# Fitting a minibinder to the arginine-bearing loops of an epimerase/dehydratase

The site poses a problem of mixed chemistry. It is built mostly from loops, where arginines and acidic residues lie among glycines, prolines and a few aliphatic side chains. A binder has to accommodate the charges, offer partners to exposed backbone groups and cover scattered nonpolar patches, all in one orientation. The target is an NAD-dependent epimerase/dehydratase domain-containing protein from Synechococcales, and the binder is a 64-residue minibinder.

Target sequence: MEEGCNPWARRVAVTGAGGALGSALRKGLQRRGATVIGVSRRPAPEDDGLIQGWLVWNGQVDAGLEALLLDVDILVINHGVNPLGRRDATAIAETLQANLVSAQALIDLFLRQTRQLPDRRRIHRELWVNTSEAEVGPAFSPVYEVSKRSLGTLLTLQSLDAPCTVRRLVLGPFRSGLNPYGPMSAGFVAERILDLAAWDLRLIIVSFNPCTYILAPLAGVTGALYGRLCTRPSVVNATFKADP

Starting binder sequence: SVDFAKYFTASDADFLPDYSANSPEGFTIDTMREALAKLREKKPSIPDFSDEEVEKLIFYVLSD

Modelled complex:
Amino acid sequence: MEEGCNPWARRVAVTGAGGALGSALRKGLQRRGATVIGVSRRPAPEDDGLIQGWLVWNGQVDAGLEALLLDVDILVINHGVNPLGRRDATAIAETLQANLVSAQALIDLFLRQTRQLPDRRRIHRELWVNTSEAEVGPAFSPVYEVSKRSLGTLLTLQSLDAPCTVRRLVLGPFRSGLNPYGPMSAGFVAERILDLAAWDLRLIIVSFNPCTYILAPLAGVTGALYGRLCTRPSVVNATFKADP
Amino acid sequence: SVDFAKYFTASDADFLPDYSANSPEGFTIDTMREALAKLREKKPSIPDFSDEEVEKLIFYVLSD
Repeated sequence: MEEGCNPWARRVAVTGAGGALGSALRKGLQRRGATVIGVSRRPAPEDDGLIQGWLVWNGQVDAGLEALLLDVDILVINHGVNPLGRRDATAIAETLQANLVSAQALIDLFLRQTRQLPDRRRIHRELWVNTSEAEVGPAFSPVYEVSKRSLGTLLTLQSLDAPCTVRRLVLGPFRSGLNPYGPMSAGFVAERILDLAAWDLRLIIVSFNPCTYILAPLAGVTGALYGRLCTRPSVVNATFKADP
Repeated sequence: SVDFAKYFTASDADFLPDYSANSPEGFTIDTMREALAKLREKKPSIPDFSDEEVEKLIFYVLSD
């Protein structure tokens, strides 16, 4: 295939780009020919000379981030925090703010921008969201599970009338008490995500837990059906037709 | 309201507690102050944060 026909020659924003998976996704995307802009609460790592763009944010949308999201083809929501075993008021608030509220602000902005773009741009826009295996099973961090289950539920509702491709990333633990000879690394997970996305999968599952491969599709189908029955599409998104 | 990105580079993680090995106990105000004291030896510009600021720093460190 010629470089001009490369389906990965796209502009991608990756949140949580300073973390293990975010860094692995950036490197995997760049190796495939994408231009990647990292979005992180942390400054850019100094060392590999391959960082093409970096935006430090405080978890709040500003004009610079709005301009970035308008400019990219793909937004990958991957940032978050795991409070581990904490359940105090501070841990709950910080976890919900990072994993749910700030993520929703970016998702809402990206979807709104996409609805206002011409069709030639809209068909290339994609939203990828790391909801984690924690949305459908235990992750030994109950506050984290609440945040990811909430994010996943809202993503299901938002997907009912999304103006672009939405990919849900349901990912098992990267470094857990798995097989000592081959634990799932961030690099392995990133490559699996990118391979499955190349096959145009909307539900991307990467897990050593076989139950997740049943529970995640089931939750998606039942959640979408419930959403269609109990909610209505946004009036702003409707094609205008004058009624008498 | 502290902008932690002004004070810490990505490489400063070497001086922070190992959060993977010390999961509920590794990220306390005391362990963070201990790590900050070591880091301050190399970076004297890092301020002596209040307890409230250190707790916010814990969540900054735990975020990706």

All structures and binding changes here come from computation, not from laboratory measurement. Each candidate is made from the current lead, initially the starting binder, and is compared with it.

## Helix 3 and the binder's loops

E55D is superior by the score and becomes the current lead. On binder helix 3, the glutamate forms a salt bridge with target R86 while lying near the like charge of target D88. Aspartate keeps both relationships with one methylene fewer, and binder D64 gains a contact with target G19. The shorter side chain may hold its charge with less flexibility, though the local contacts do not explain the gain.

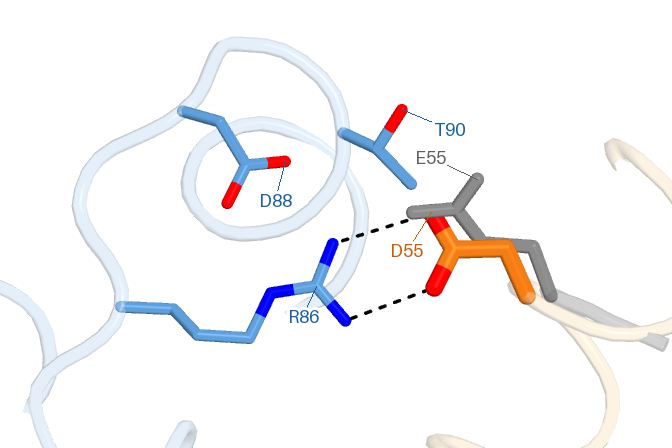
E55D near target R86, D88 and T90, with the old side chain in gray, the new one in orange and target residues in blue. Dashes in these pictures mark polar contacts in a single prediction; the discussion ignores those that don't recur across predictions.

A5D+F27L underperforms badly in silico. Both binder positions lie in loops, where A5 grazes target R41, P43 and V56, and F27 grazes target L84. The candidate cannot be placed reliably on the target, so its new contacts are unknown. Such light original contacts do not explain so large a loss, and either substitution could be responsible.

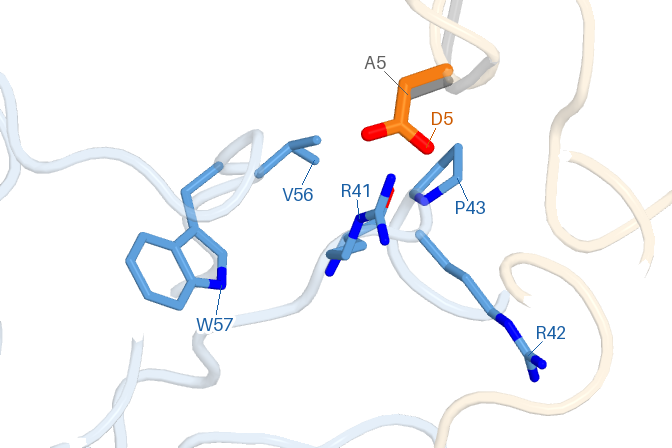
A5D overlaid on the earlier design's pose, with target R41, R42, P43 and V56.

With D55L, predicted binding is much weaker. Leucine removes the carboxylate that pairs with target R86, and no dependable binding arrangement emerges. Since both glutamate and aspartate support a complex, the salt bridge probably outweighs any repulsion from target D88. The current lead keeps D55.

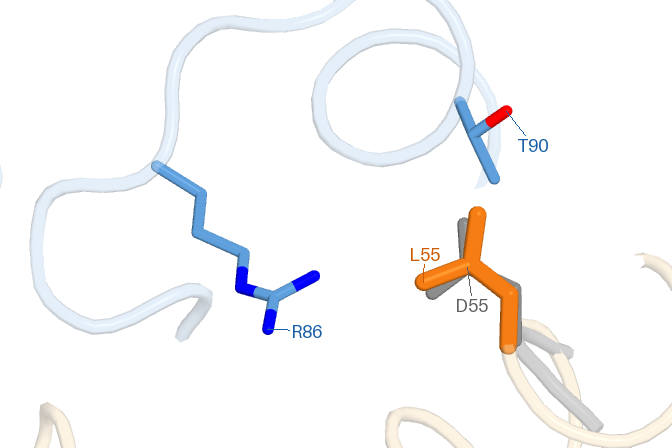
D55L beside target R86 and T90.

Y60Q+V61W is predicted to destabilize the complex severely. In helix 3, binder Y60 lies against target R41 and R42 and hydrogen-bonds to the R41 backbone, while the backbones of binder Y60 and V61 bond to R42. The candidate's placement is uncertain. Losing a flat ring against the arginines could be costly, as could fitting a bulky indole next door, but the two effects are not separated.

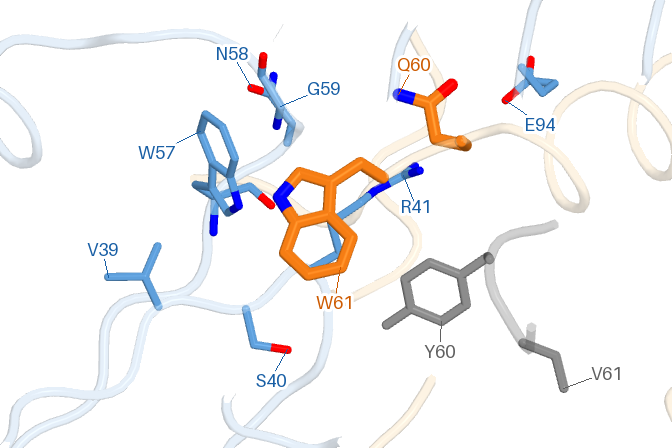
Y60Q+V61W superimposed on the earlier design's pose, near target S40, R41, W57 and E94.

A5W+S20Q outperforms the current lead in silico, and both substitutions are carried forward. Binder W5 rests against target V56, which alanine only brushes, whereas position 20 on helix 1 has no lasting target contact as either residue. Elsewhere, binder F27 settles onto target L84, and binder D64 trades target G19 for contact with G16 and a hydrogen bond to the G18 backbone. Added nonpolar burial is a plausible cause, although an indirect contribution from Q20 remains possible.

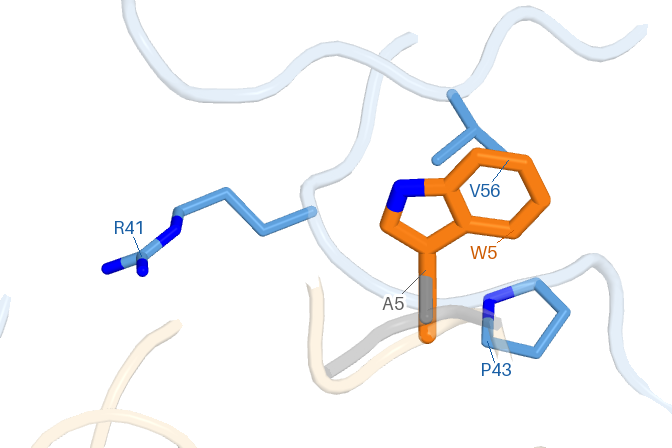
A5W with target R41, P43 and V56.

## Helix 1 at the target's proline-containing loop

A10S is expected to hurt a great deal. The methyl group of binder A10, on helix 1, sits against the ring of target P45, and with serine the binder finds no convincing position. A hydroxyl may be costly to bury against proline when the surrounding residues are arranged as they are in this lead.

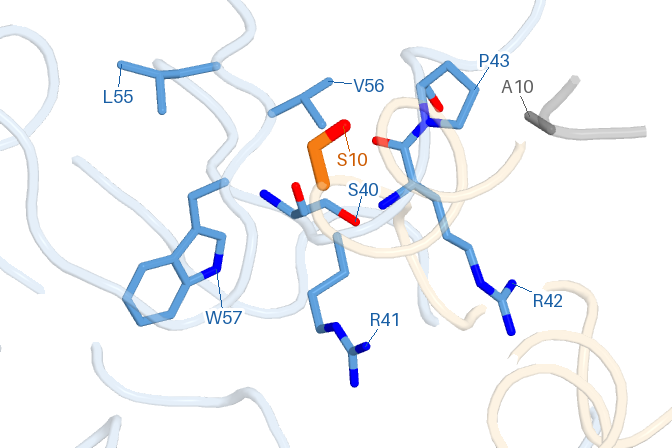
A10S overlaid on the earlier design's pose, with target R41, R42, P43 and V56.

D3N+A10S is far inferior by the score. Binder D3 is a loop residue without a persistent target partner, and A10 again gives up its methyl contact with target P45. The binding geometry remains unresolved, so removing the charge at position 3 does not rescue the serine.

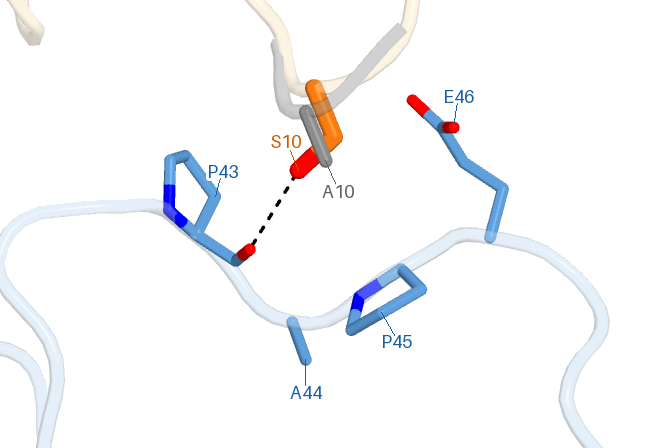
A10S alongside target P43, A44, P45 and E46.

For A10M, predicted binding is also much weaker, and alanine stays. Methionine keeps the side chain facing target P45 nonpolar but makes it considerably longer, and no reliable complex results. Hydrophobicity alone seems insufficient, and the space at this position may be limited.

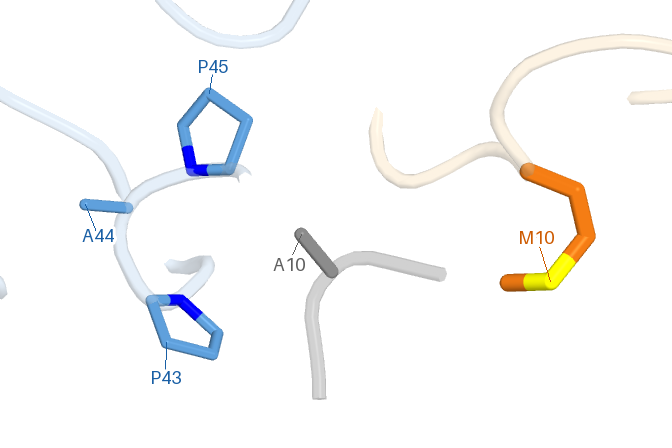
A10M placed on the earlier design's pose, next to target P43, A44 and P45.

## The C-terminus and the surface around target R42

F59E+Y60F+V61I+D64E underperforms by a wide margin in silico. In the current lead, binder F59 nestles among target V81, P83, R86, A91 and E94, while binder Y60 and V61 engage the target R41–R42 segment. Terminal D64 touches target G16 and hydrogen-bonds with target G18, S40 and G80. The candidate has no trustworthy placement. Putting a carboxylate into the phenyl ring's site near E94 is one suspect and removing the tyrosine hydroxyl is another, but neither is tested alone.

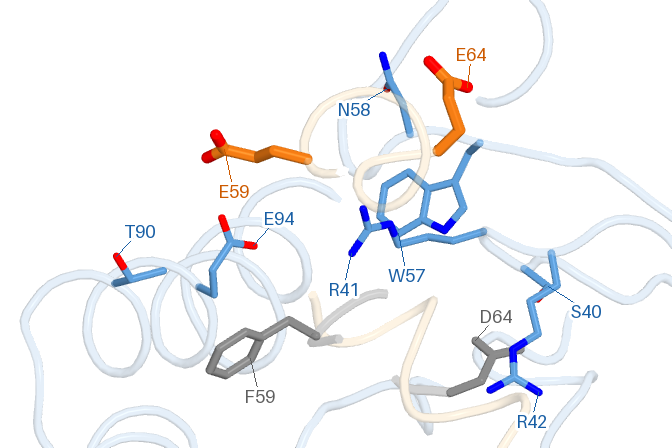
D64E and F59E laid over the earlier design's pose, with target S40, R41, R42, T90 and E94.

D14A+L62M is predicted to destabilize the complex and is set aside. Binder D14, on helix 1, forms a salt bridge with target R42, whereas alanine makes no sustained contact. On helix 3, M62 retains the leucine's contacts with target L84 and L178 and also reaches V81. Binder W5 gains target P43, while binder S63 loses V81. The likeliest reading is that the extra packing fails to repay the lost charge pair.

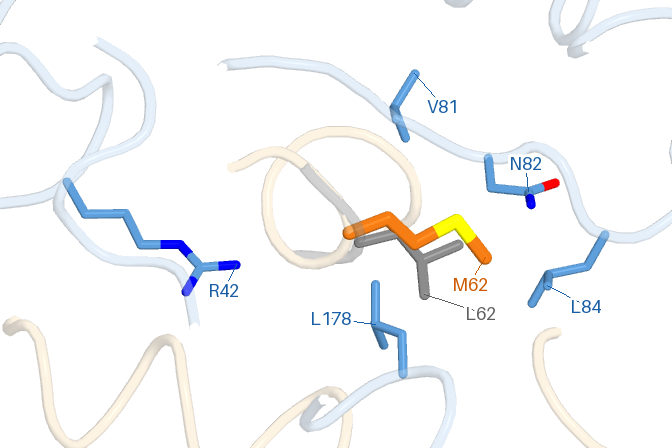
L62M among target V81, N82, L84 and L178.

By the score, A13V is greatly inferior. Binder A13 lies on helix 1 directly against target R42, and the valine variant cannot be positioned with confidence. A β-branched side chain may crowd the arginine, and it is also less favorable than alanine in a helix.

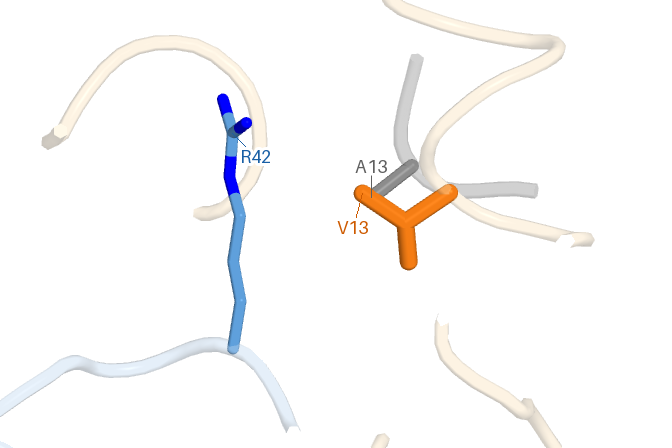
A13V next to target R42.

A13W is expected to hurt substantially. Tryptophan still contacts target R42, but the salt bridge from binder D14 to that arginine disappears, as does the contact between binder L62 and target L84. Together with the valine result, this suggests that position 13 needs to stay small so that its neighbors can reach their partners.

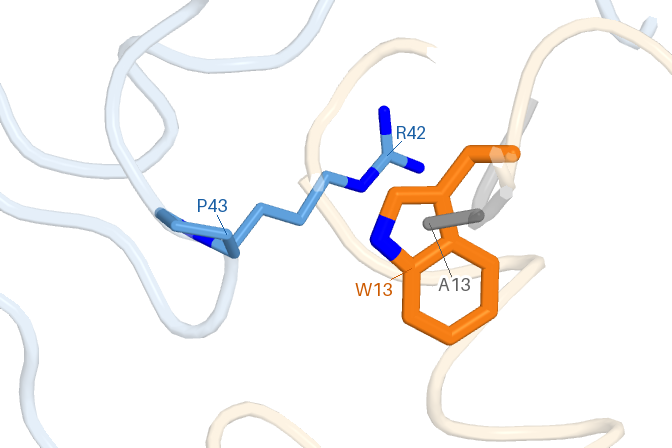
A13W with target R42 and P43.

Predicted binding is far weaker for V61Y+D64E. Binder position 61 keeps its backbone hydrogen bond to target R42. Binder E64 keeps the backbone bond with target G80, but now touches G19 in place of the aspartate's contacts with G16, G18 and S40. Helix 1 also loses its hold, as binder A10 leaves target P45 and both A13 and D14 disengage from target R42. Added bulk near the C-terminus may shift the whole binder, through either substitution or both.

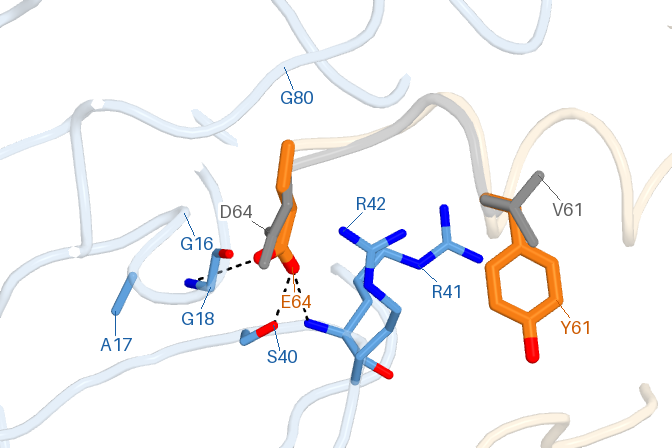
V61Y+D64E near target G16, G18, S40, R42 and G80.

## The interface rim and the aromatic contacts

W5A+A10S+P17R+D30E is predicted to stabilize the complex and becomes the current lead. The restored binder A5 contacts target P43 in place of the tryptophan's V56, and S10 only skims target R42 through P45. Binder R17 reaches target L178, where proline has no regular partner, although it brings a positive charge near target R42. Position 30, on helix 2, makes no steady contact before or after.

Serine at position 10 is therefore tolerated here despite its earlier cost. Removing the tryptophan or replacing a helical proline might let helix 1 sit differently and ease burial of the hydroxyl, but no single substitution can take the credit.

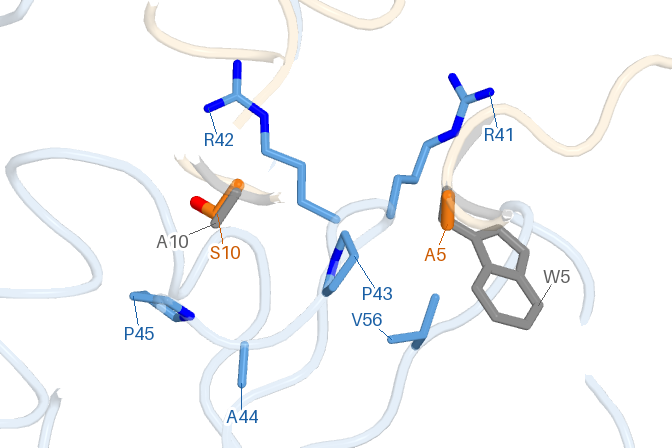
W5A and A10S with target R41, R42, P43, P45 and V56.

A5S+T9S+R17K+P24G is about level by the score and is not adopted. Binder S5 keeps the contact with target P43, and K17 reproduces the arginine's contact with target L178 and its proximity to R42. In the binder's loops, S9 only grazes target P43 and E46, where threonine rests on E46, and position 24 remains without a partner. The largely preserved contacts fit the neutral result.

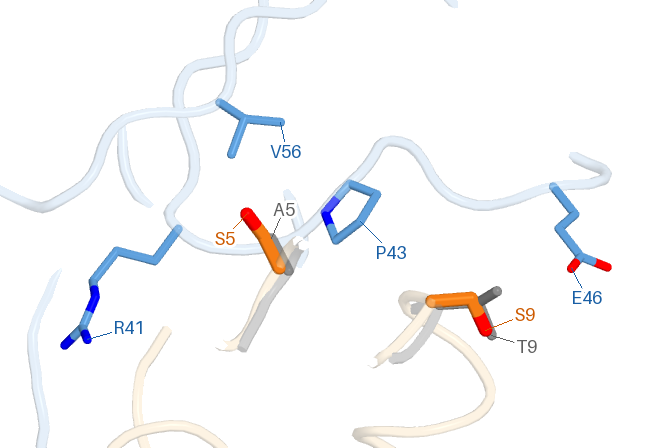
A5S and T9S beside target R41, P43, E46 and V56.

A13G+F59L leaves predicted binding essentially unchanged, so the current lead stands. Glycine retains only a faint contact with target R42. Binder L59 keeps target P83 and E94 and adds T90, but gives up V81, R86 and A91. Backbone hydrogen bonding to target R42 shifts from binder V61 and S63 to S10. A small residue at 13 and a nonpolar one at 59 appear sufficient, though opposing effects could be cancelling.

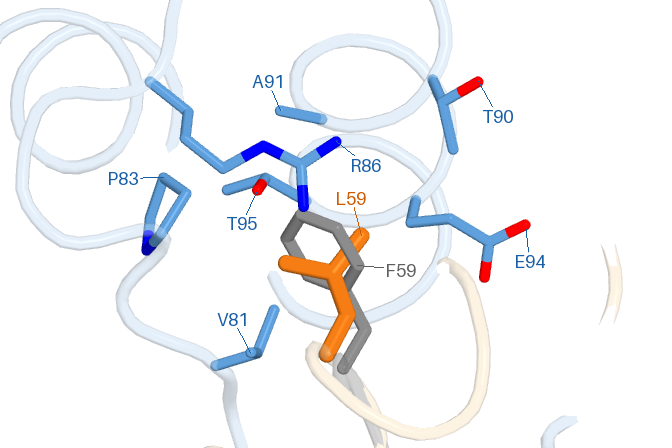
F59L among target V81, P83, R86, T90, A91 and E94.

E41K is expected neither to help nor to hurt, and is not retained. This binder position on helix 2 has no stable contact with the target as glutamate or as lysine, which probably explains why a full charge reversal matters so little.

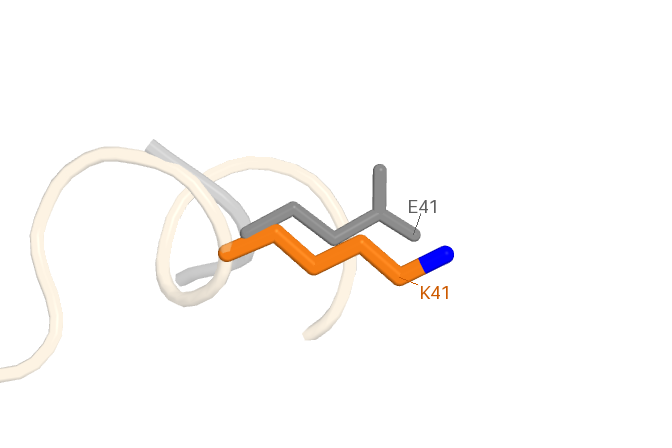
E41K on the binder, with no target residue near enough to be drawn.

F8V+S10Q+F27V+Y60K underperforms sharply in silico. Binder F8 and S10 lightly touch the target loop around P43, F27 covers target L84 and L178, and Y60 engages target R41 and R42. No credible docked arrangement remains. Lysine at 60 would replace an aromatic contact with a positive charge beside the arginines, a plausible liability, but the smaller loop side chains or the longer residue at 10 could also contribute.

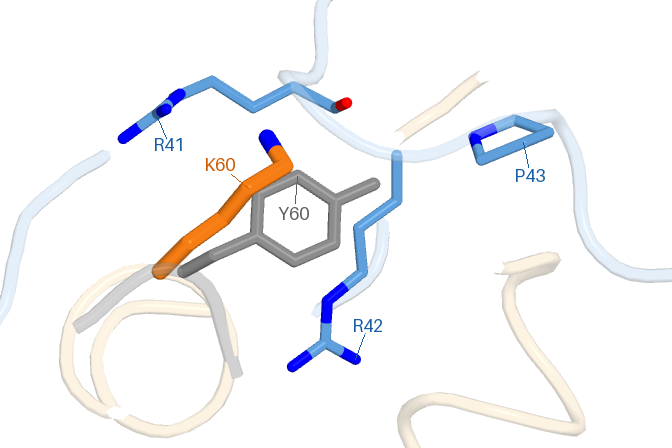
Y60K overlaid on the earlier design's pose, with target R41, R42 and P43.

## The assembled interface

The best design overall is the lead produced by W5A+A10S+P17R+D30E, which differs from the start by A10S+P17R+S20Q+D30E+E55D. Its predicted binding is much stronger than that of the starting binder, and its interface is modelled with confidence.

Final binder sequence: SVDFAKYFTSSDADFLRDYQANSPEGFTIETMREALAKLREKKPSIPDFSDEEVDKLIFYVLSD

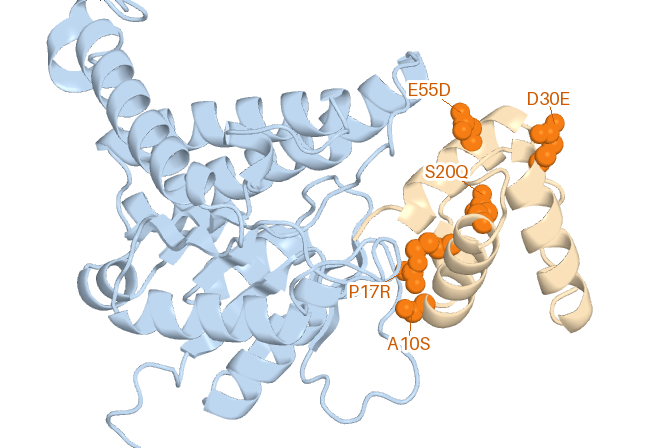
The whole final complex, with the target in pale blue, the binder in pale orange and side chains that differ from the start as orange spheres.

The predictions favor a binder organized around the target's arginines. Binder D14 pairs with target R42, and an acid at 55, preferably aspartate, pairs with target R86. Tyrosine at 60 lies against target R41 and R42, while the backbone at binder 61 and 63 supplies further hydrogen bonds to R42. Nonpolar side chains at binder 27, 59 and 62 cover the patch formed by target V81, P83, L84 and L178. A long side chain at 17, arginine or lysine, also reaches L178, and terminal D64 fits against the target's glycine-containing loops.

The predictions also favor small residues where helix 1 approaches the target: alanine or perhaps glycine at 13, and alanine or, in a suitable background, serine at 10. They argue against bulk at either position and against removing the salt-bridging acids. Replacing Y60, enlarging V61 and lengthening D64 are likewise disfavored, although that evidence comes only from combined substitutions.